Binder edits at the tryptophan loop of a Plasmodiidae thioredoxin-like protein

A tryptophan sat in a loop just ahead of the Cys-Ala-Pro-Cys motif of the target, thioredoxin-like protein 2 from Plasmodiidae. A 64-residue minibinder was modelled against this site and edited in successive variants, each compared with the best design so far, called the parent sequence. All structures and binding outcomes were computed, and none was measured.

Target sequence: MFFLQNLKKITHPKYLCTTIRRNVYTELNKIDDYLSKVNGNKLVVAQFGASWCAPCKKMKPVIEKLGEDNDNIESLYIDIDEFPELGENEDINELPTILLRKNGKYLDKIIGMNESDLIKAVEKHQSD

Starting binder sequence: DDDDIEEFIRSFIEHIRKFMEKYRRLIDDDNDGGGSRRIRRRFYYRYRIKLRVFFRVIYRYLRN

Folding the sequences together gives this model.
Amino acid sequence: MFFLQNLKKITHPKYLCTTIRRNVYTELNKIDDYLSKVNGNKLVVAQFGASWCAPCKKMKPVIEKLGEDNDNIESLYIDIDEFPELGENEDINELPTILLRKNGKYLDKIIGMNESDLIKAVEKHQSD
Amino acid sequence: DDDDIEEFIRSFIEHIRKFMEKYRRLIDDDNDGGGSRRIRRRFYYRYRIKLRVFFRVIYRYLRN
């Protein structure tokens, strides 16, 4: 009986809303995926972070929401310990740092936990 | 809050200890001397970033 009650919870509108939530950000697992996305036509919002970085964890839902709210935004999460070469090549020297790229171009860089600056930068570059 | 910062410090200390131990093993195993410059450069890059995050978190906590 508990098994059937758990299934009902899964189909309840509240749980459907939770399970329907698109995971529109991708934790990067290979560099070729990063390259293909930043050369694409969507606005890439790439957060550089790490599992031990508490501010990075707080910024993750902000980045995720941006991708969920706009189909033209591709949210990425890049772990600096797994991809130090990307951090070096993109001149990432602090965490979290959010990089904005589109059509192979650098657009903007937001350093630290600055949600208002991030929102302003995204709004600016969406019209491009 | 206080529990969150204490857990952060404990977790970070353990993370940095493992990170330093990995680096020491990499350097000790490099008897040939080849390729160690890239290993050291990436270690210092990662180490510098870890310290910057740590002190920023501590500084924000102490100002509150």

In the starting model, the binder's first helix lay against target Trp52 and Ala54. Its second helix ran from target Trp52 and Pro55 across Leu95 to an acidic region that included Asp81 and Glu88.

The Y45K variant was predicted to keep roughly the affinity of the parent sequence. Tyr45, in the second helix, had rested against target Ile80, Pro84, Gly87, Glu88 and Ile92 and hydrogen-bonded to the backbone of Gly87 and Ile92. Lysine instead hydrogen-bonded to target Asn93, and binder Arg41 lost its salt bridge to target Glu88. A positive charge near this acidic surface may have offset the losses. The edit was not kept.

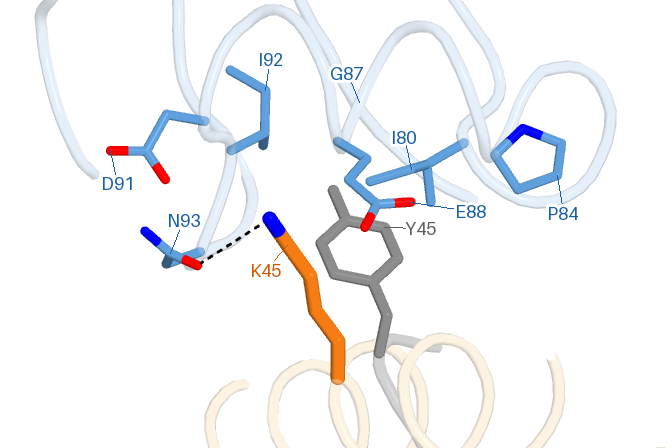
Y45K near target Pro84, Glu88, Ile92 and Asn93, with the old side chain gray, the new one orange and target residues blue. Each close-up shows one of several predicted models, with close polar atoms joined by dashes; the text goes by what most predictions agree on, which may be fewer bonds.

Following F8S, the complex showed severely impaired predicted binding. Phe8, in the first helix, had covered target Ala54, and with serine the binder could not be placed reliably. A small polar side chain presumably could not replace that hydrophobic cover.

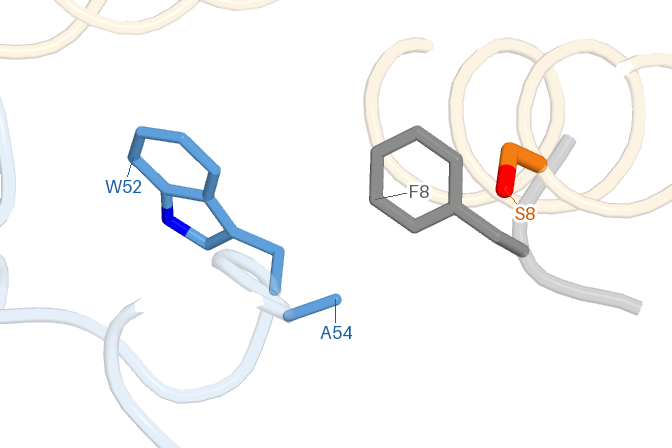
F8S beside target Trp52 and Ala54.

Introducing H15F greatly lowered the predicted affinity. His15, in the first helix, had both leaned against target Trp52 and hydrogen-bonded to it. Phenylalanine offered a ring that could not form that bond, a possible reason why no dependable complex emerged.

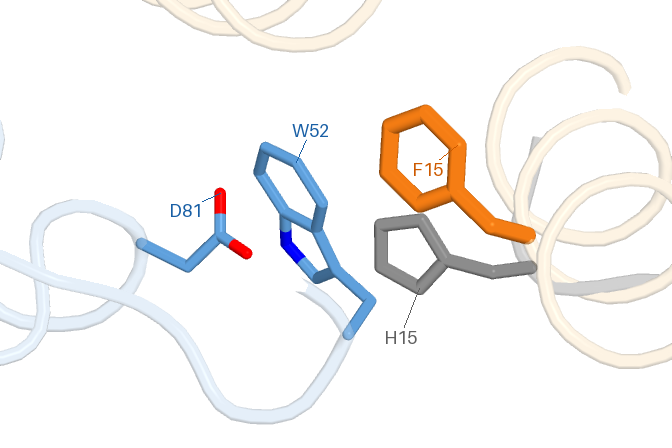
H15F, laid onto the earlier design's pose, beside target Trp52 and Asp81.

Per the model, F12V+R42Y+Y45K sharply reduced affinity and left the binder's position uncertain. Phe12, in the first helix, had contacted target Trp52, while Arg42, in the second, had only grazed target Pro84, Glu85 and Glu88. Because Y45K alone had been tolerated, the loss probably involved the smaller valine, the new tyrosine or the combination.

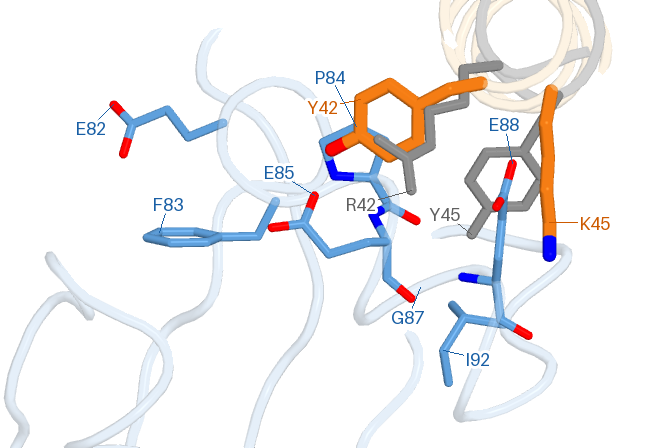
R42Y and Y45K, laid onto the earlier design's pose, near target Pro84, Glu85, Glu88 and Ile92.

The F12L+R46H+K50R variant was predicted to bind less strongly than the parent sequence. Besides replacing the Phe12 ring, it altered Arg46 and Lys50 in the second helix, which had formed salt bridges with target Asp81 and touched target Pro84 and Trp52, respectively. No trustworthy arrangement was obtained, and the effects of the edits could not be separated.

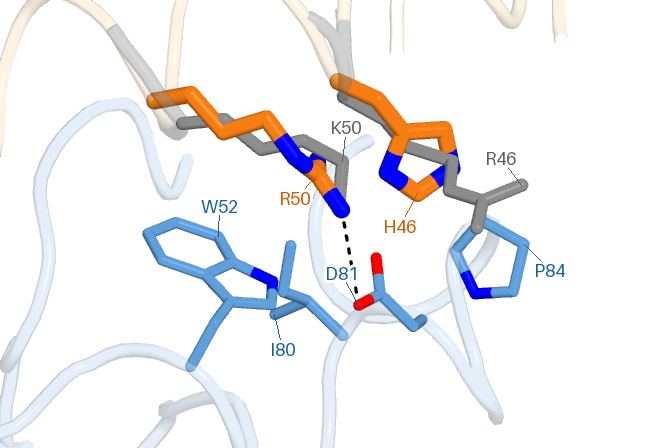
R46H and K50R near target Trp52, Asp81 and Pro84.

The K50A variant was predicted to gain affinity. Alanine gave up the salt bridge to target Asp81 but stayed in contact with target Trp52. A short nonpolar side chain may have fitted beside the indole ring better than a long charged one, especially as binder Arg46 already paired with that aspartate. This variant became the parent sequence.

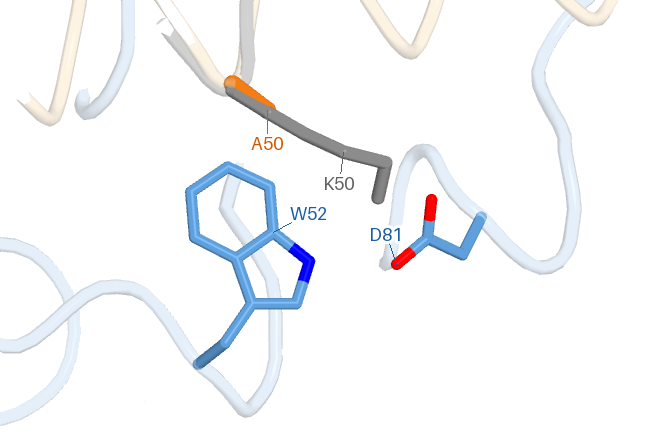
K50A beside target Trp52 and Asp81.

Following R42L, the complex showed improved predicted binding. In the new parent sequence, Arg42 had lain against target Pro84 and Glu85, forming a salt bridge with the latter. Leucine lost the bridge but still touched both, and its nonpolar surface probably suited the proline ring. Binder Arg41 also settled against target Glu88, and binder Tyr45 gained a hydrogen bond to that residue's backbone. R42L was carried forward with K50A.

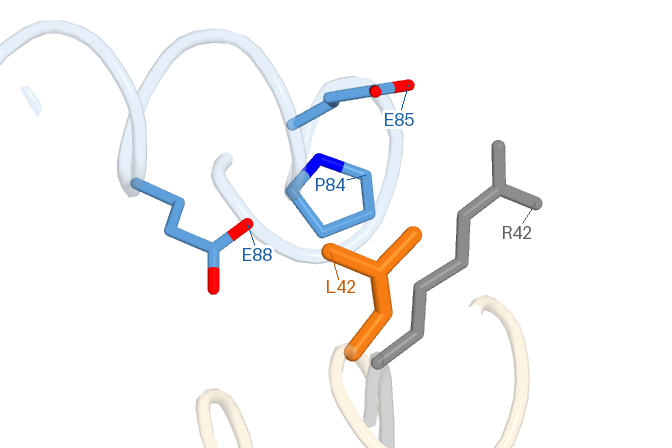
R42L near target Pro84, Glu85 and Glu88.

Introducing H15N lowered the predicted affinity substantially. Asparagine still touched target Trp52 but lacked the histidine's hydrogen bond, which again suggested that the bond mattered. Binder Arg46 also shifted from target Pro84 toward Trp52, and binder Arg60 came close to the like charge of target Lys58.

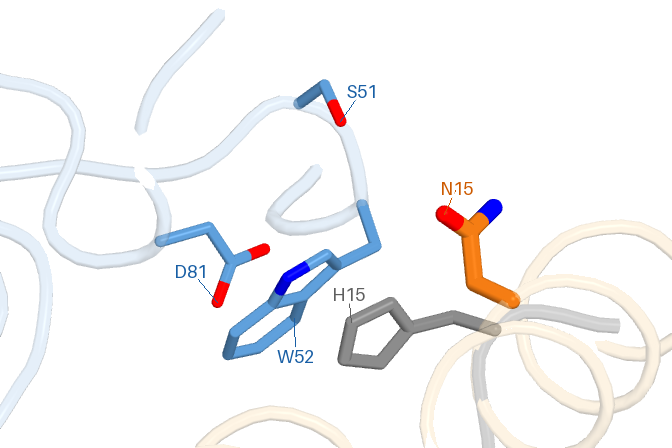
H15N near target Ser51, Trp52 and Asp81.

Per the model, K18R did not appreciably alter affinity. Neither lysine nor arginine at this first-helix position made lasting contact with the target, and the charge was conserved. The parent sequence was retained.

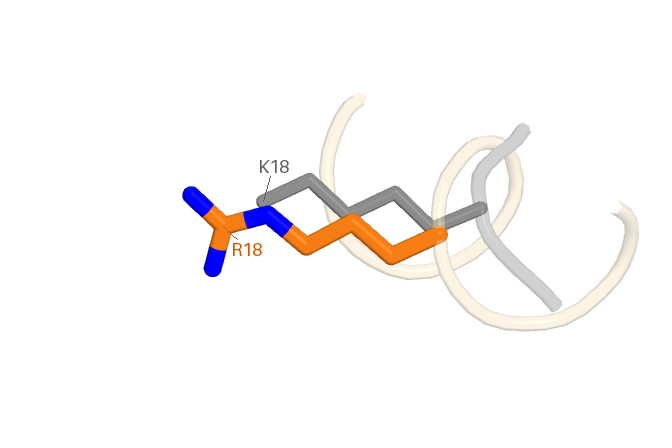
K18R, with no target residue close enough to be drawn.

The S11D+H15N+Y45M variant was predicted to bind far less strongly than the parent sequence. Ser11, in the first helix, had brushed target Trp52, whereas aspartate found no stable partner. Asn15 again lacked the hydrogen bond to that tryptophan. Met45 touched target Pro84 and Glu88 but lost the tyrosine's backbone hydrogen bonds, and binder Arg46 again shifted toward the tryptophan. H15N alone had caused a large loss and could have accounted for this one.

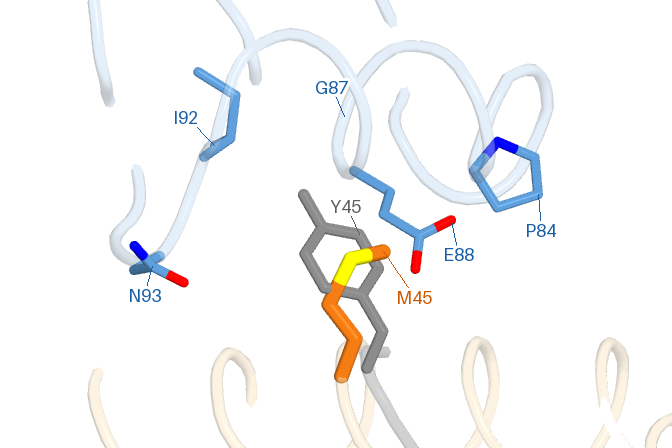
Y45M near target Pro84, Gly87, Glu88 and Ile92.

The H15Y+R41Y+I49F variant was predicted to lose much of its affinity. Alongside His15, it replaced two second-helix residues: Arg41, which had paired with target Glu88, and Ile49, which had nestled against target Ile80, Asn93 and Leu95. The model settled on no reliable complex. Bulkier rings and a lost charge were plausible causes, but no edit was isolated.

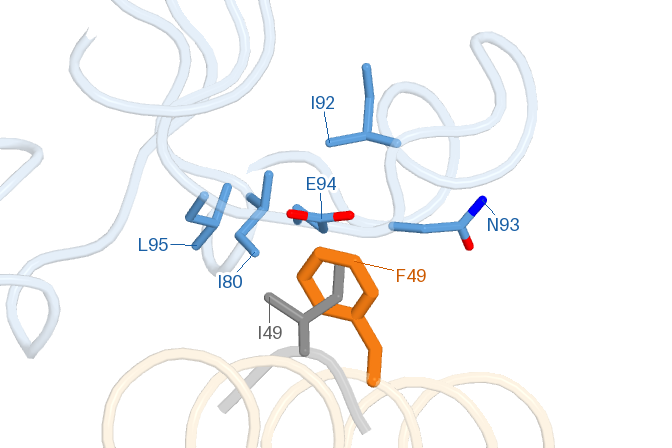
I49F near target Ile80, Asn93 and Leu95.

Following S11D alone, the complex showed essentially unchanged predicted binding. Aspartate exchanged the serine's glancing contact with target Trp52 for a salt bridge to target Lys57. An exposed ion pair may have gained little over contact with water, and the edit was not adopted at this point.

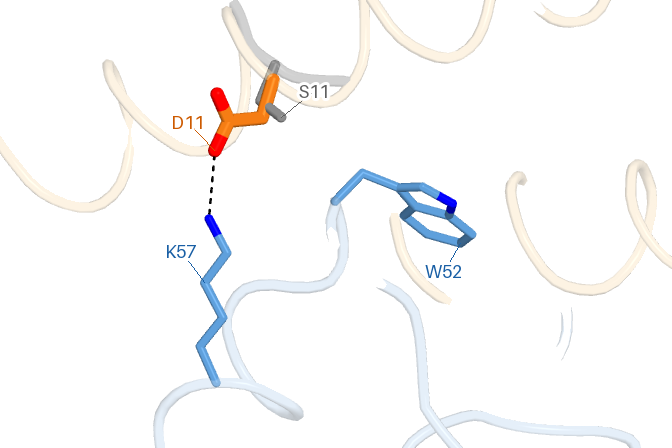
S11D beside target Trp52 and Lys57.

Introducing D4E+S11D+K22E into the first helix raised the predicted affinity. Asp4 had scarcely reached target Lys58, whereas the longer glutamate formed a salt bridge with it, and Asp11 again paired with target Lys57. Binder position 22 made no persistent contact before or after. Since S11D alone had been neutral, the gain appeared to need at least one of the other edits, perhaps through better charge matching with these lysines. All three entered the parent sequence.

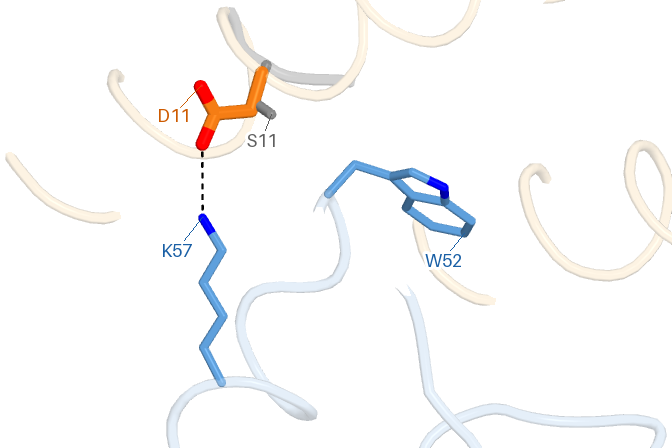
S11D beside target Trp52 and Lys57.

Per the model, R48K left affinity about the same. Arg48, in the second helix, had only skimmed target Asn93, and lysine made no regular contact, so little was apparently at stake. The edit was set aside.

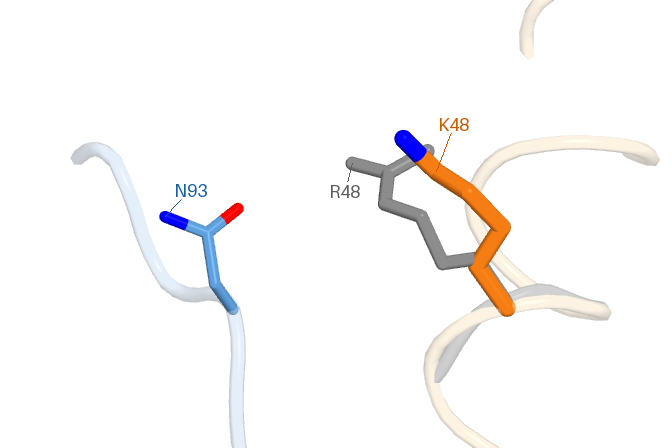
R48K near target Asn93.

The H15N variant of the updated parent sequence was predicted to bind less strongly. Asparagine once more touched target Trp52 without hydrogen-bonding to it. The loss was clear, though smaller than before, possibly because the added salt bridges helped hold the first helix in place.

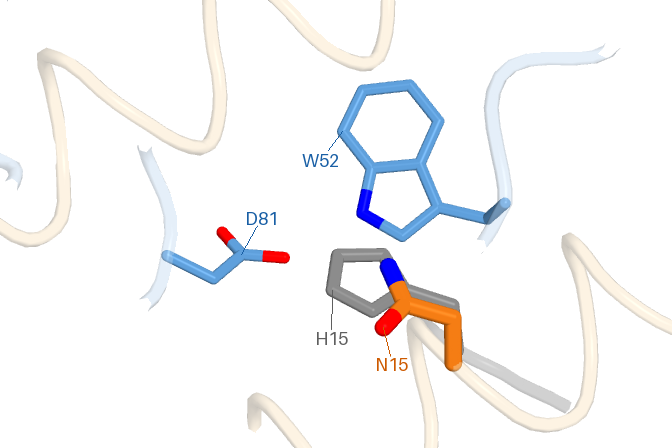
H15N beside target Trp52 and Asp81.

The Y45M variant was predicted to retain about the same affinity. Methionine preserved contact with target Pro84, Gly87 and Glu88 but lost contact with Ile92 and the backbone hydrogen bonds, while binder Leu42 now reached target Glu88. As with lysine, the result suggested that those bonds were dispensable. Tyr45 remained in the parent sequence.

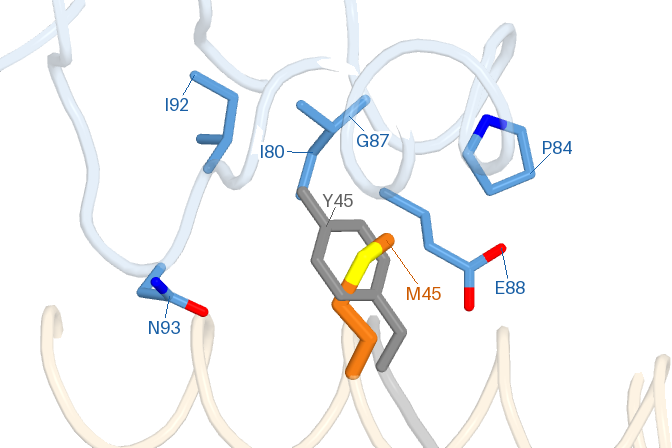
Y45M near target Pro84, Gly87, Glu88 and Ile92.

Following K18R in the updated parent sequence, predicted binding was again about unchanged. Both side chains stayed clear of the target, and lysine was retained.

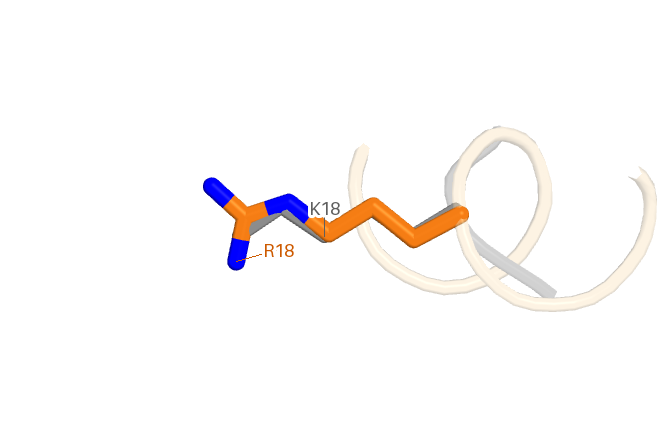
K18R, with no target residue within drawing range.

Introducing R46W markedly lowered the predicted affinity. Arg46 had rested on target Asp81 and Pro84, forming a salt bridge with the aspartate. Tryptophan made only a hydrogen bond there and lay against target Trp52 and Ile80, while binder His15 lost its hydrogen bond to target Trp52. The bulky ring probably disturbed that neighbouring interaction as well as removing the charge pair.

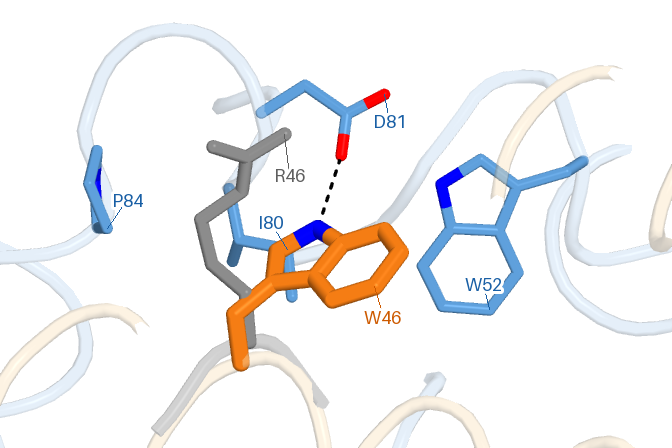
R46W near target Trp52, Ile80, Asp81 and Pro84.

The best design carried D4E+S11D+K22E+R42L+K50A. It had a confidently modelled interface and was predicted to bind far better than the starting binder.

Final binder sequence: DDDEIEEFIRDFIEHIRKFMEEYRRLIDDDNDGGGSRRIRRLFYYRYRIALRVFFRVIYRYLRN

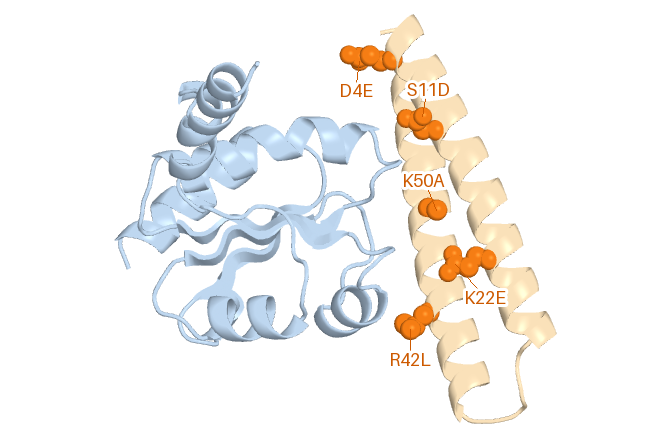
The whole final complex, with the target pale blue, the binder pale orange and side chains that differ from the start as orange spheres.

The predictions favored a binder built around target Trp52, with a hydrogen-bonding histidine at binder position 15 and a small alanine at 50. They also favored phenylalanine at 8 over target Ala54, leucine at 42 against target Pro84, and arginine at 46 facing target Asp81. Binder Phe12 contacted the tryptophan too, though it was only changed alongside other edits. Binder Ile49, Val53 and Val57 supplied nonpolar contact around target Leu95 and Pro55, but were not tested individually.

At the edges, the favored design placed acidic side chains opposite target Lys57 and Lys58, a benefit seen only in a combined edit, and arginines opposite target Glu85, Glu88 and Glu94. Binder position 45 accepted tyrosine, lysine or methionine, and positions 18 and 48 accepted lysine or arginine. The predictions argued against replacing His15, putting a small polar residue at 8, or crowding target Trp52 with a bulky ring at 46.